The target is a DUF1844 domain-containing protein from a Marinimicrobia bacterium: MSEDKREKDKVLFISLVQSLAANCWIQLGKHINPVTGKLEKNLKEASFTIDLLDMLQAKTNGNLSPEEAAFLEKTISELKMNYVDEKMKEEKGQKKEGKEEGKEPSPAEENKKKEEKKRETRELNK

The starting binder is a nanobody, numbered sequentially along its chain: QVQLQESGGGLVQPGGSLRLSCAASGDFDSIRVIGWYRQAPGHQRELVAVKIVRGVTKYTESVKGRFTISRDNARKMVYLQMNSLKPEDTAVYYCNALAFLYSGGSYTYEDYWGQGTQVTVSS

The site is mostly helical and rich in charge, with target residues such as Asp51, Asp54 and Lys80 alongside the nonpolar Ile50, Met81 and Val84. The starting nanobody has no reliable pose on the target. However plausible they look, all structures and binding effects here are computed, not measured.

What happens when the binder's Arg32, in CDR1, is changed to Asn? Result: the variant is disfavored by the calculation. A positive charge is gone, but neither design docks convincingly, so contacts cannot explain the drop.

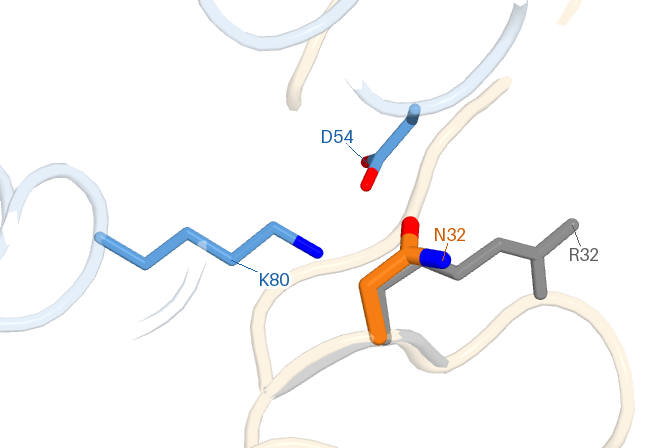
Arg32 to Asn with target Asp54 and Lys80, showing the old side chain in gray, the new in orange and the target's residues in blue. Each close-up shows one of several predicted models, with close polar atoms joined by dashes; only those that persist from model to model count as bonds in the text.

How about Lys58 to Ser in CDR2, together with Tyr107 to Met in CDR3? Result: the calculation disfavors the pair. The pose stays uncertain, and the loss of a charge cannot be separated from the loss of an aromatic ring.

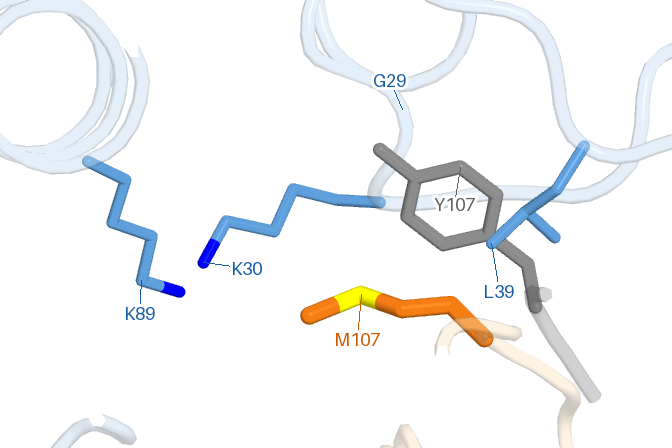
Tyr107 to Met, with target Gly29, Lys30, Leu39 and Lys89.

What does Phe100 to Tyr do in CDR3? Result: it is strongly favored, and becomes the best design so far. A credible pose appears, with Tyr100 just grazing the target's Asp51. A hydroxyl may suit that acidic neighbor, though so light a contact hardly explains so large a gain.

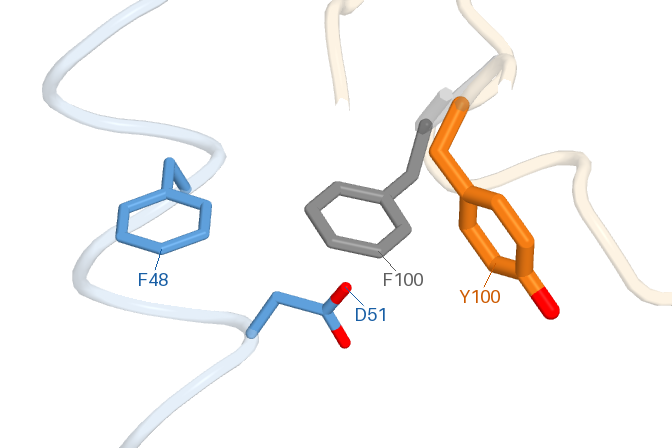
Phe100 to Tyr, with target Phe48 and Asp51.

With Tyr100 carried forward, what comes of Val56 to Ile in CDR2? Result: the calculation strongly disfavors it. Valine rests against the target's Met81 and Val84, while isoleucine leaves no dependable pose. Perhaps there is no room for the extra carbon.

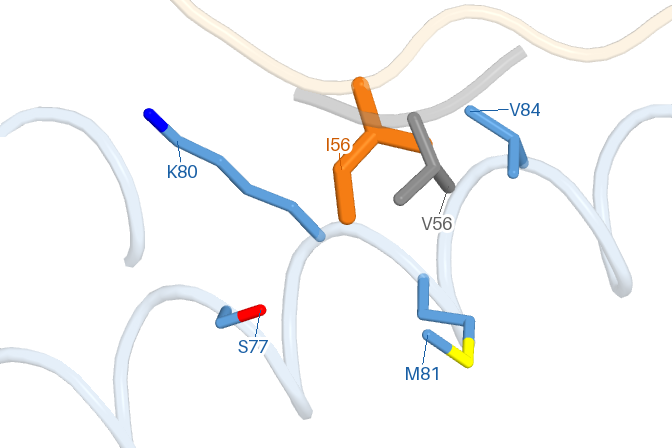
Val56 to Ile, with target Ser77, Lys80, Met81 and Val84.

And Ile52 to Asn, in the same loop? Result: this variant is heavily disfavored. Isoleucine nestles among the target's Ile50, Lys80, Tyr83 and Val84. A polar amide is probably a poor match for that largely greasy patch, and the docking becomes uncertain.

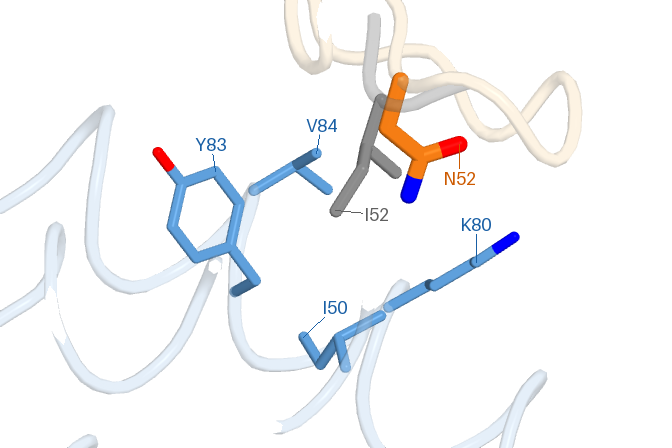
Ile52 to Asn on the earlier pose, with target Ile50, Lys80, Tyr83 and Val84.

How does Glu110 to Gly fare in CDR3? Result: it is disfavored by a wide margin, and the pose is no longer reliable. The glutamate only brushes the target's Lys44 and Lys114, but its negative charge may still matter near two lysines.

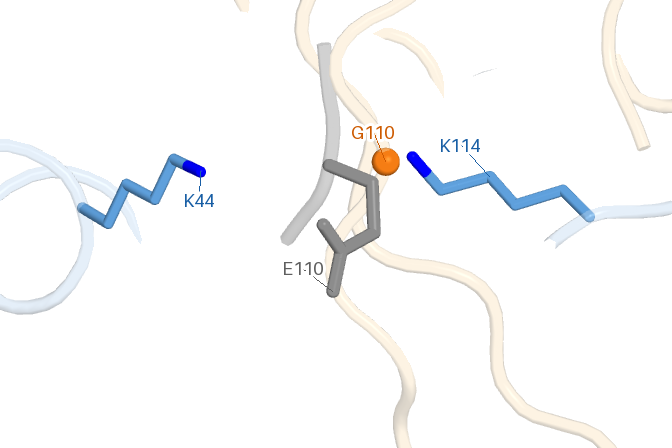
Glu110 to Gly on the earlier pose, with target Lys44 and Lys114.

What about Tyr59 to Gln in CDR2? Result: the calculation is essentially indifferent, and Tyr59 stays. Either side chain just skims the target's Met88, suggesting a peripheral position. Elsewhere, the binder's Tyr112 stops packing against the target's Lys114.

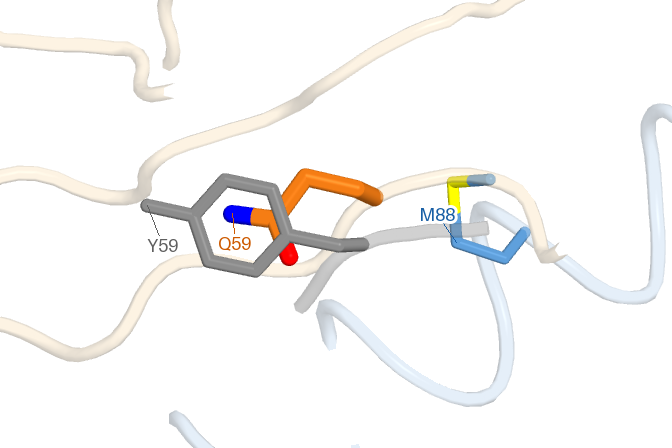
Tyr59 to Gln, with target Met88.

What follows from Arg54 to Gln in CDR2? Result: the edit is strongly disfavored. Arginine forms a salt bridge with the target's Asp54 and a backbone hydrogen bond with its Lys80. Glutamine leaves no settled pose, so the bridge seems worth the cost of placing a positive charge near that lysine.

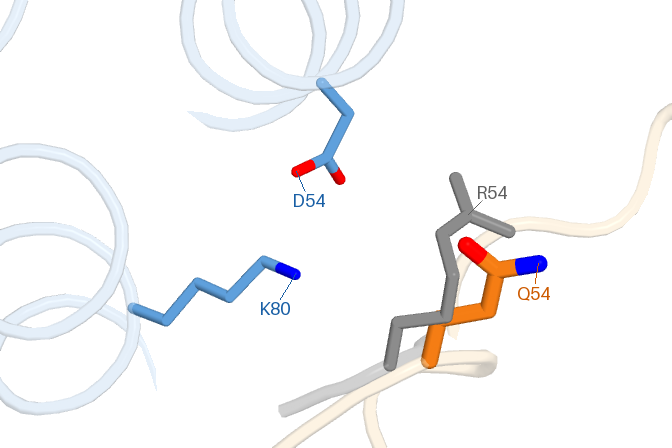
Arg54 to Gln, with target Asp54 and Lys80.

Suppose its two neighbors change, Val53 to Arg and Gly55 to Lys? Result: the calculation heavily disfavors the combination. Val53 makes a backbone hydrogen bond with the target's Lys80, which Gly55 lightly touches, and the variant has no trustworthy pose. Crowding or repulsion near that lysine could be responsible, but neither edit is tested alone.

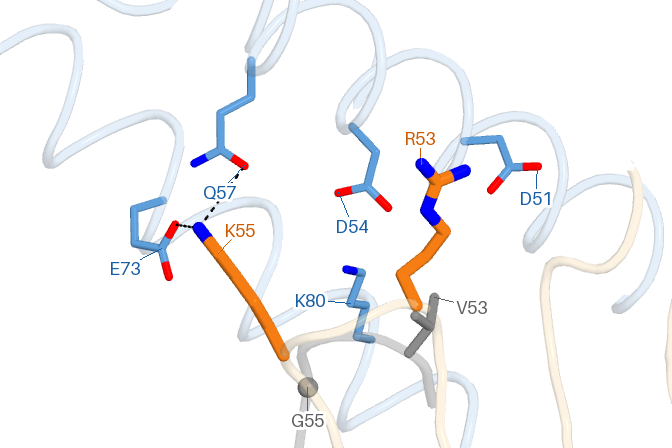
Val53 to Arg and Gly55 to Lys, with target Asp51, Asp54, Gln57, Glu73 and Lys80.

What is the effect of Asp111 to Gln in CDR3? Result: it is sharply disfavored. Aspartate pairs with the target's Lys44 and makes a backbone hydrogen bond with its Lys114. Neutral glutamine cannot form the salt bridge, which may be why the docking loses definition.

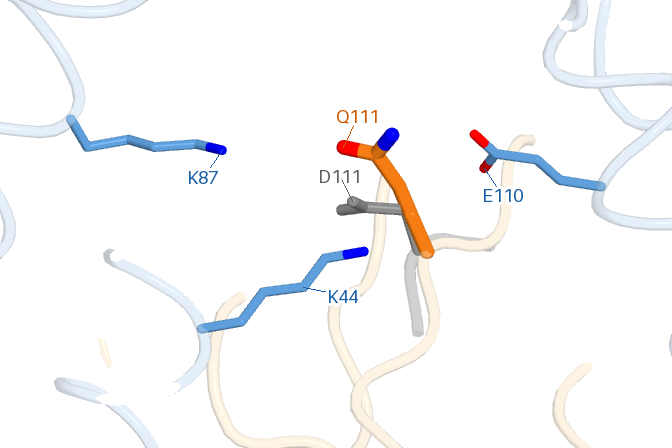
Asp111 to Gln on the earlier pose, with target Lys44, Lys87 and Glu110.

Next door, how does Tyr112 to Phe turn out? Result: the variant is strongly disfavored and lacks a convincing pose. Tyrosine lies against the target's Lys114, which a phenylalanine ring could also do, so the contacts do not explain the hydroxyl's apparent importance.

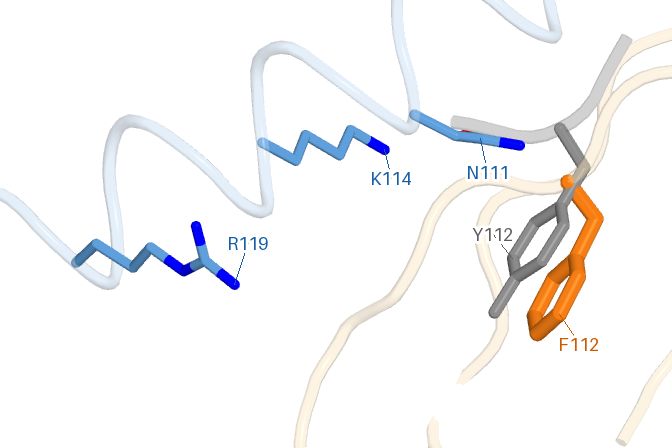
Tyr112 to Phe, with target Asn111, Lys114 and Arg119.

What if CDR3 takes both Tyr109 to Gly and Tyr112 to Gly? Result: the calculation disfavors this by a large margin, and no firm pose remains. Tyr109 packs against the target's Phe48 and hydrogen-bonds to its Asp51, while Tyr112 meets its Lys114. Glycines replace none of this and probably loosen the loop, though each edit's share is unknown.

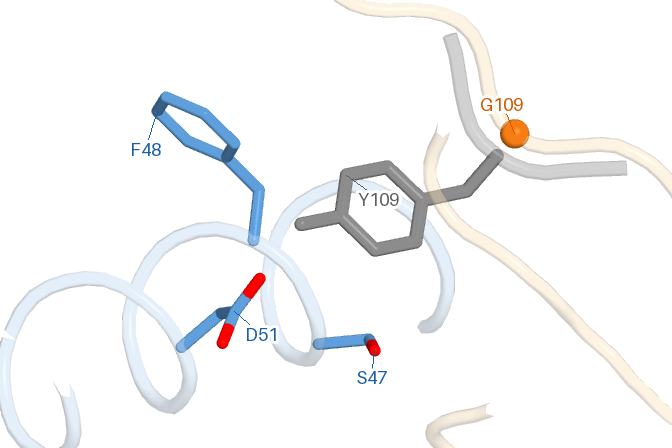
Tyr109 to Gly on the earlier pose, with target Ser47, Phe48 and Asp51.

Where does Glu110 to Ser leave the binder's CDR3? Result: it is strongly disfavored, with the docking again in doubt. Serine and glycine both give up length and charge near the target's Lys44 and Lys114, suggesting that glutamate does more than its faint contacts imply.

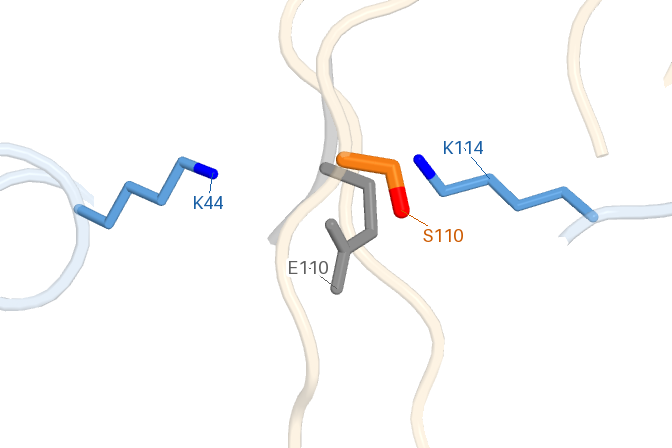
Glu110 to Ser on the earlier pose, with target Lys44 and Lys114.

Back in CDR1, what does Arg32 to Gly do? Result: the edit is heavily disfavored. In the best design so far, Arg32 forms a salt bridge with the target's Asp51. Glycine removes it and the pose becomes unreliable, consistent with a need for positive charge here.

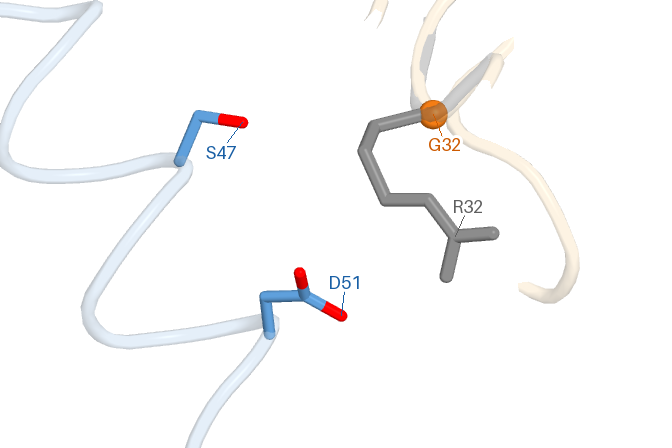
Arg32 to Gly on the earlier pose, with target Ser47 and Asp51.

How does CDR2 respond to Val56 to Pro? Result: the variant is favored by the calculation and is carried forward. Position 56 now packs against the target's Lys80 and Met81 instead of Met81 and Val84. The binder's Val50 shifts from the target's Met88 to Lys87, and its Tyr112 loses contact with target Lys114. Compact proline may fit where isoleucine does not, and may also stiffen the loop.

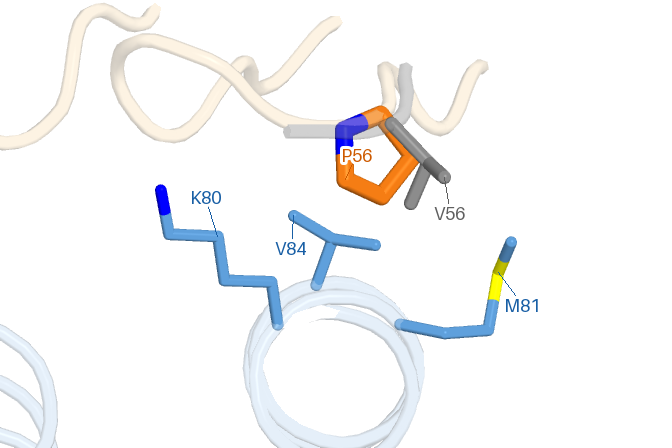
Val56 to Pro, with target Lys80, Met81 and Val84.

What happens with Ile52 to Phe plus Pro56 to Glu, both in CDR2? Result: the pair is strongly disfavored. Phe52 keeps isoleucine's partners, but Glu56 holds only the target's Lys80, losing Met81. The binder's Glu110 gains a salt bridge to target Lys44, while its Arg54 loses the bridge to Asp54, and its Val53 and Tyr37 lose hydrogen bonds to target Lys80 and Glu91. Either edit might displace the loop.

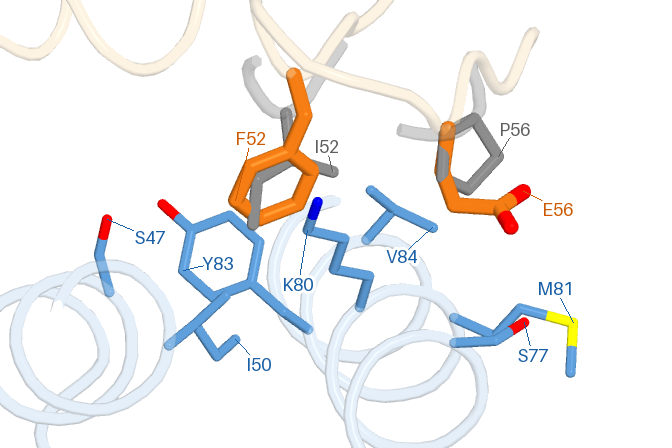
Ile52 to Phe and Pro56 to Glu, with target Ser47, Ile50, Ser77, Lys80, Met81, Tyr83 and Val84.

And Val53 to Arg with Thr57 to Ala, in the same loop? Result: the calculation favors the pair, and both are kept. Arg53 retains the backbone hydrogen bond with the target's Lys80 and adds a salt bridge to its Asp54. Ala57 grazes target Val84, where threonine had no lasting contact, and the binder's Gln1 now meets target Lys118. The bridge is an appealing explanation, but neither edit is isolated. Since Arg53 is tolerated here, Lys55 looks the likelier culprit in the earlier pairing, though that design also lacked Pro56.

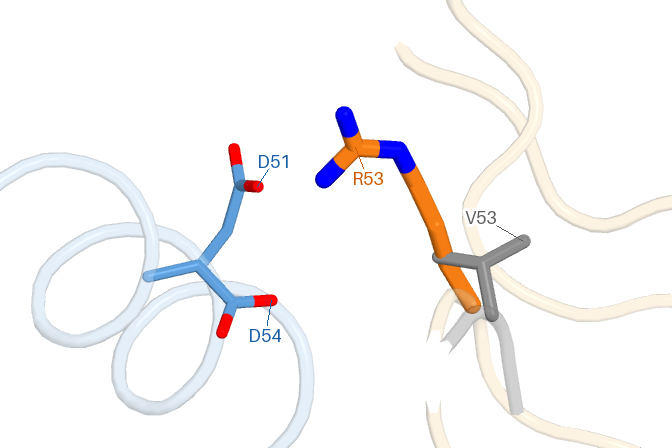
Val53 to Arg, with target Asp51 and Asp54.

That variant is the best overall, strongly favored over the start and with a confidently predicted interface. It carries Val53 to Arg, Val56 to Pro, Thr57 to Ala and Phe100 to Tyr: QVQLQESGGGLVQPGGSLRLSCAASGDFDSIRVIGWYRQAPGHQRELVAVKIRRGPAKYTESVKGRFTISRDNARKMVYLQMNSLKPEDTAVYYCNALAYLYSGGSYTYEDYWGQGTQVTVSS

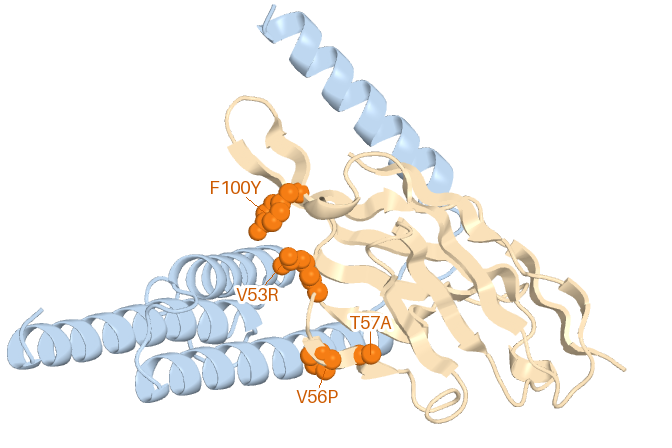
The final complex, with the target pale blue, the binder pale orange and the side chains that differ from the start as orange spheres.

So what does this target want? The predictions favor matched charges around a nonpolar patch. Binder arginines at 32 and 54, joined by one at 53, meet the target's Asp51 and Asp54, while the binder's acidic Glu110 and Asp111 face its Lys44 and Lys114. On the patch, they favor isoleucine at binder position 52 and compact proline at 56. In CDR3 they prefer tyrosine to phenylalanine at 100 and 112, and the best design keeps Tyr109 against target Phe48. Its framework also contributes, with Tyr37, Arg45 and Trp113 bonding to target glutamates, though these positions go untested.

The predictions argue against neutralizing binder positions 32, 54, 110 or 111, putting a polar amide at 52 or enlarging 56. With less certainty, because the edits come in pairs, they also discourage lysine at 55 and phenylalanine at 52.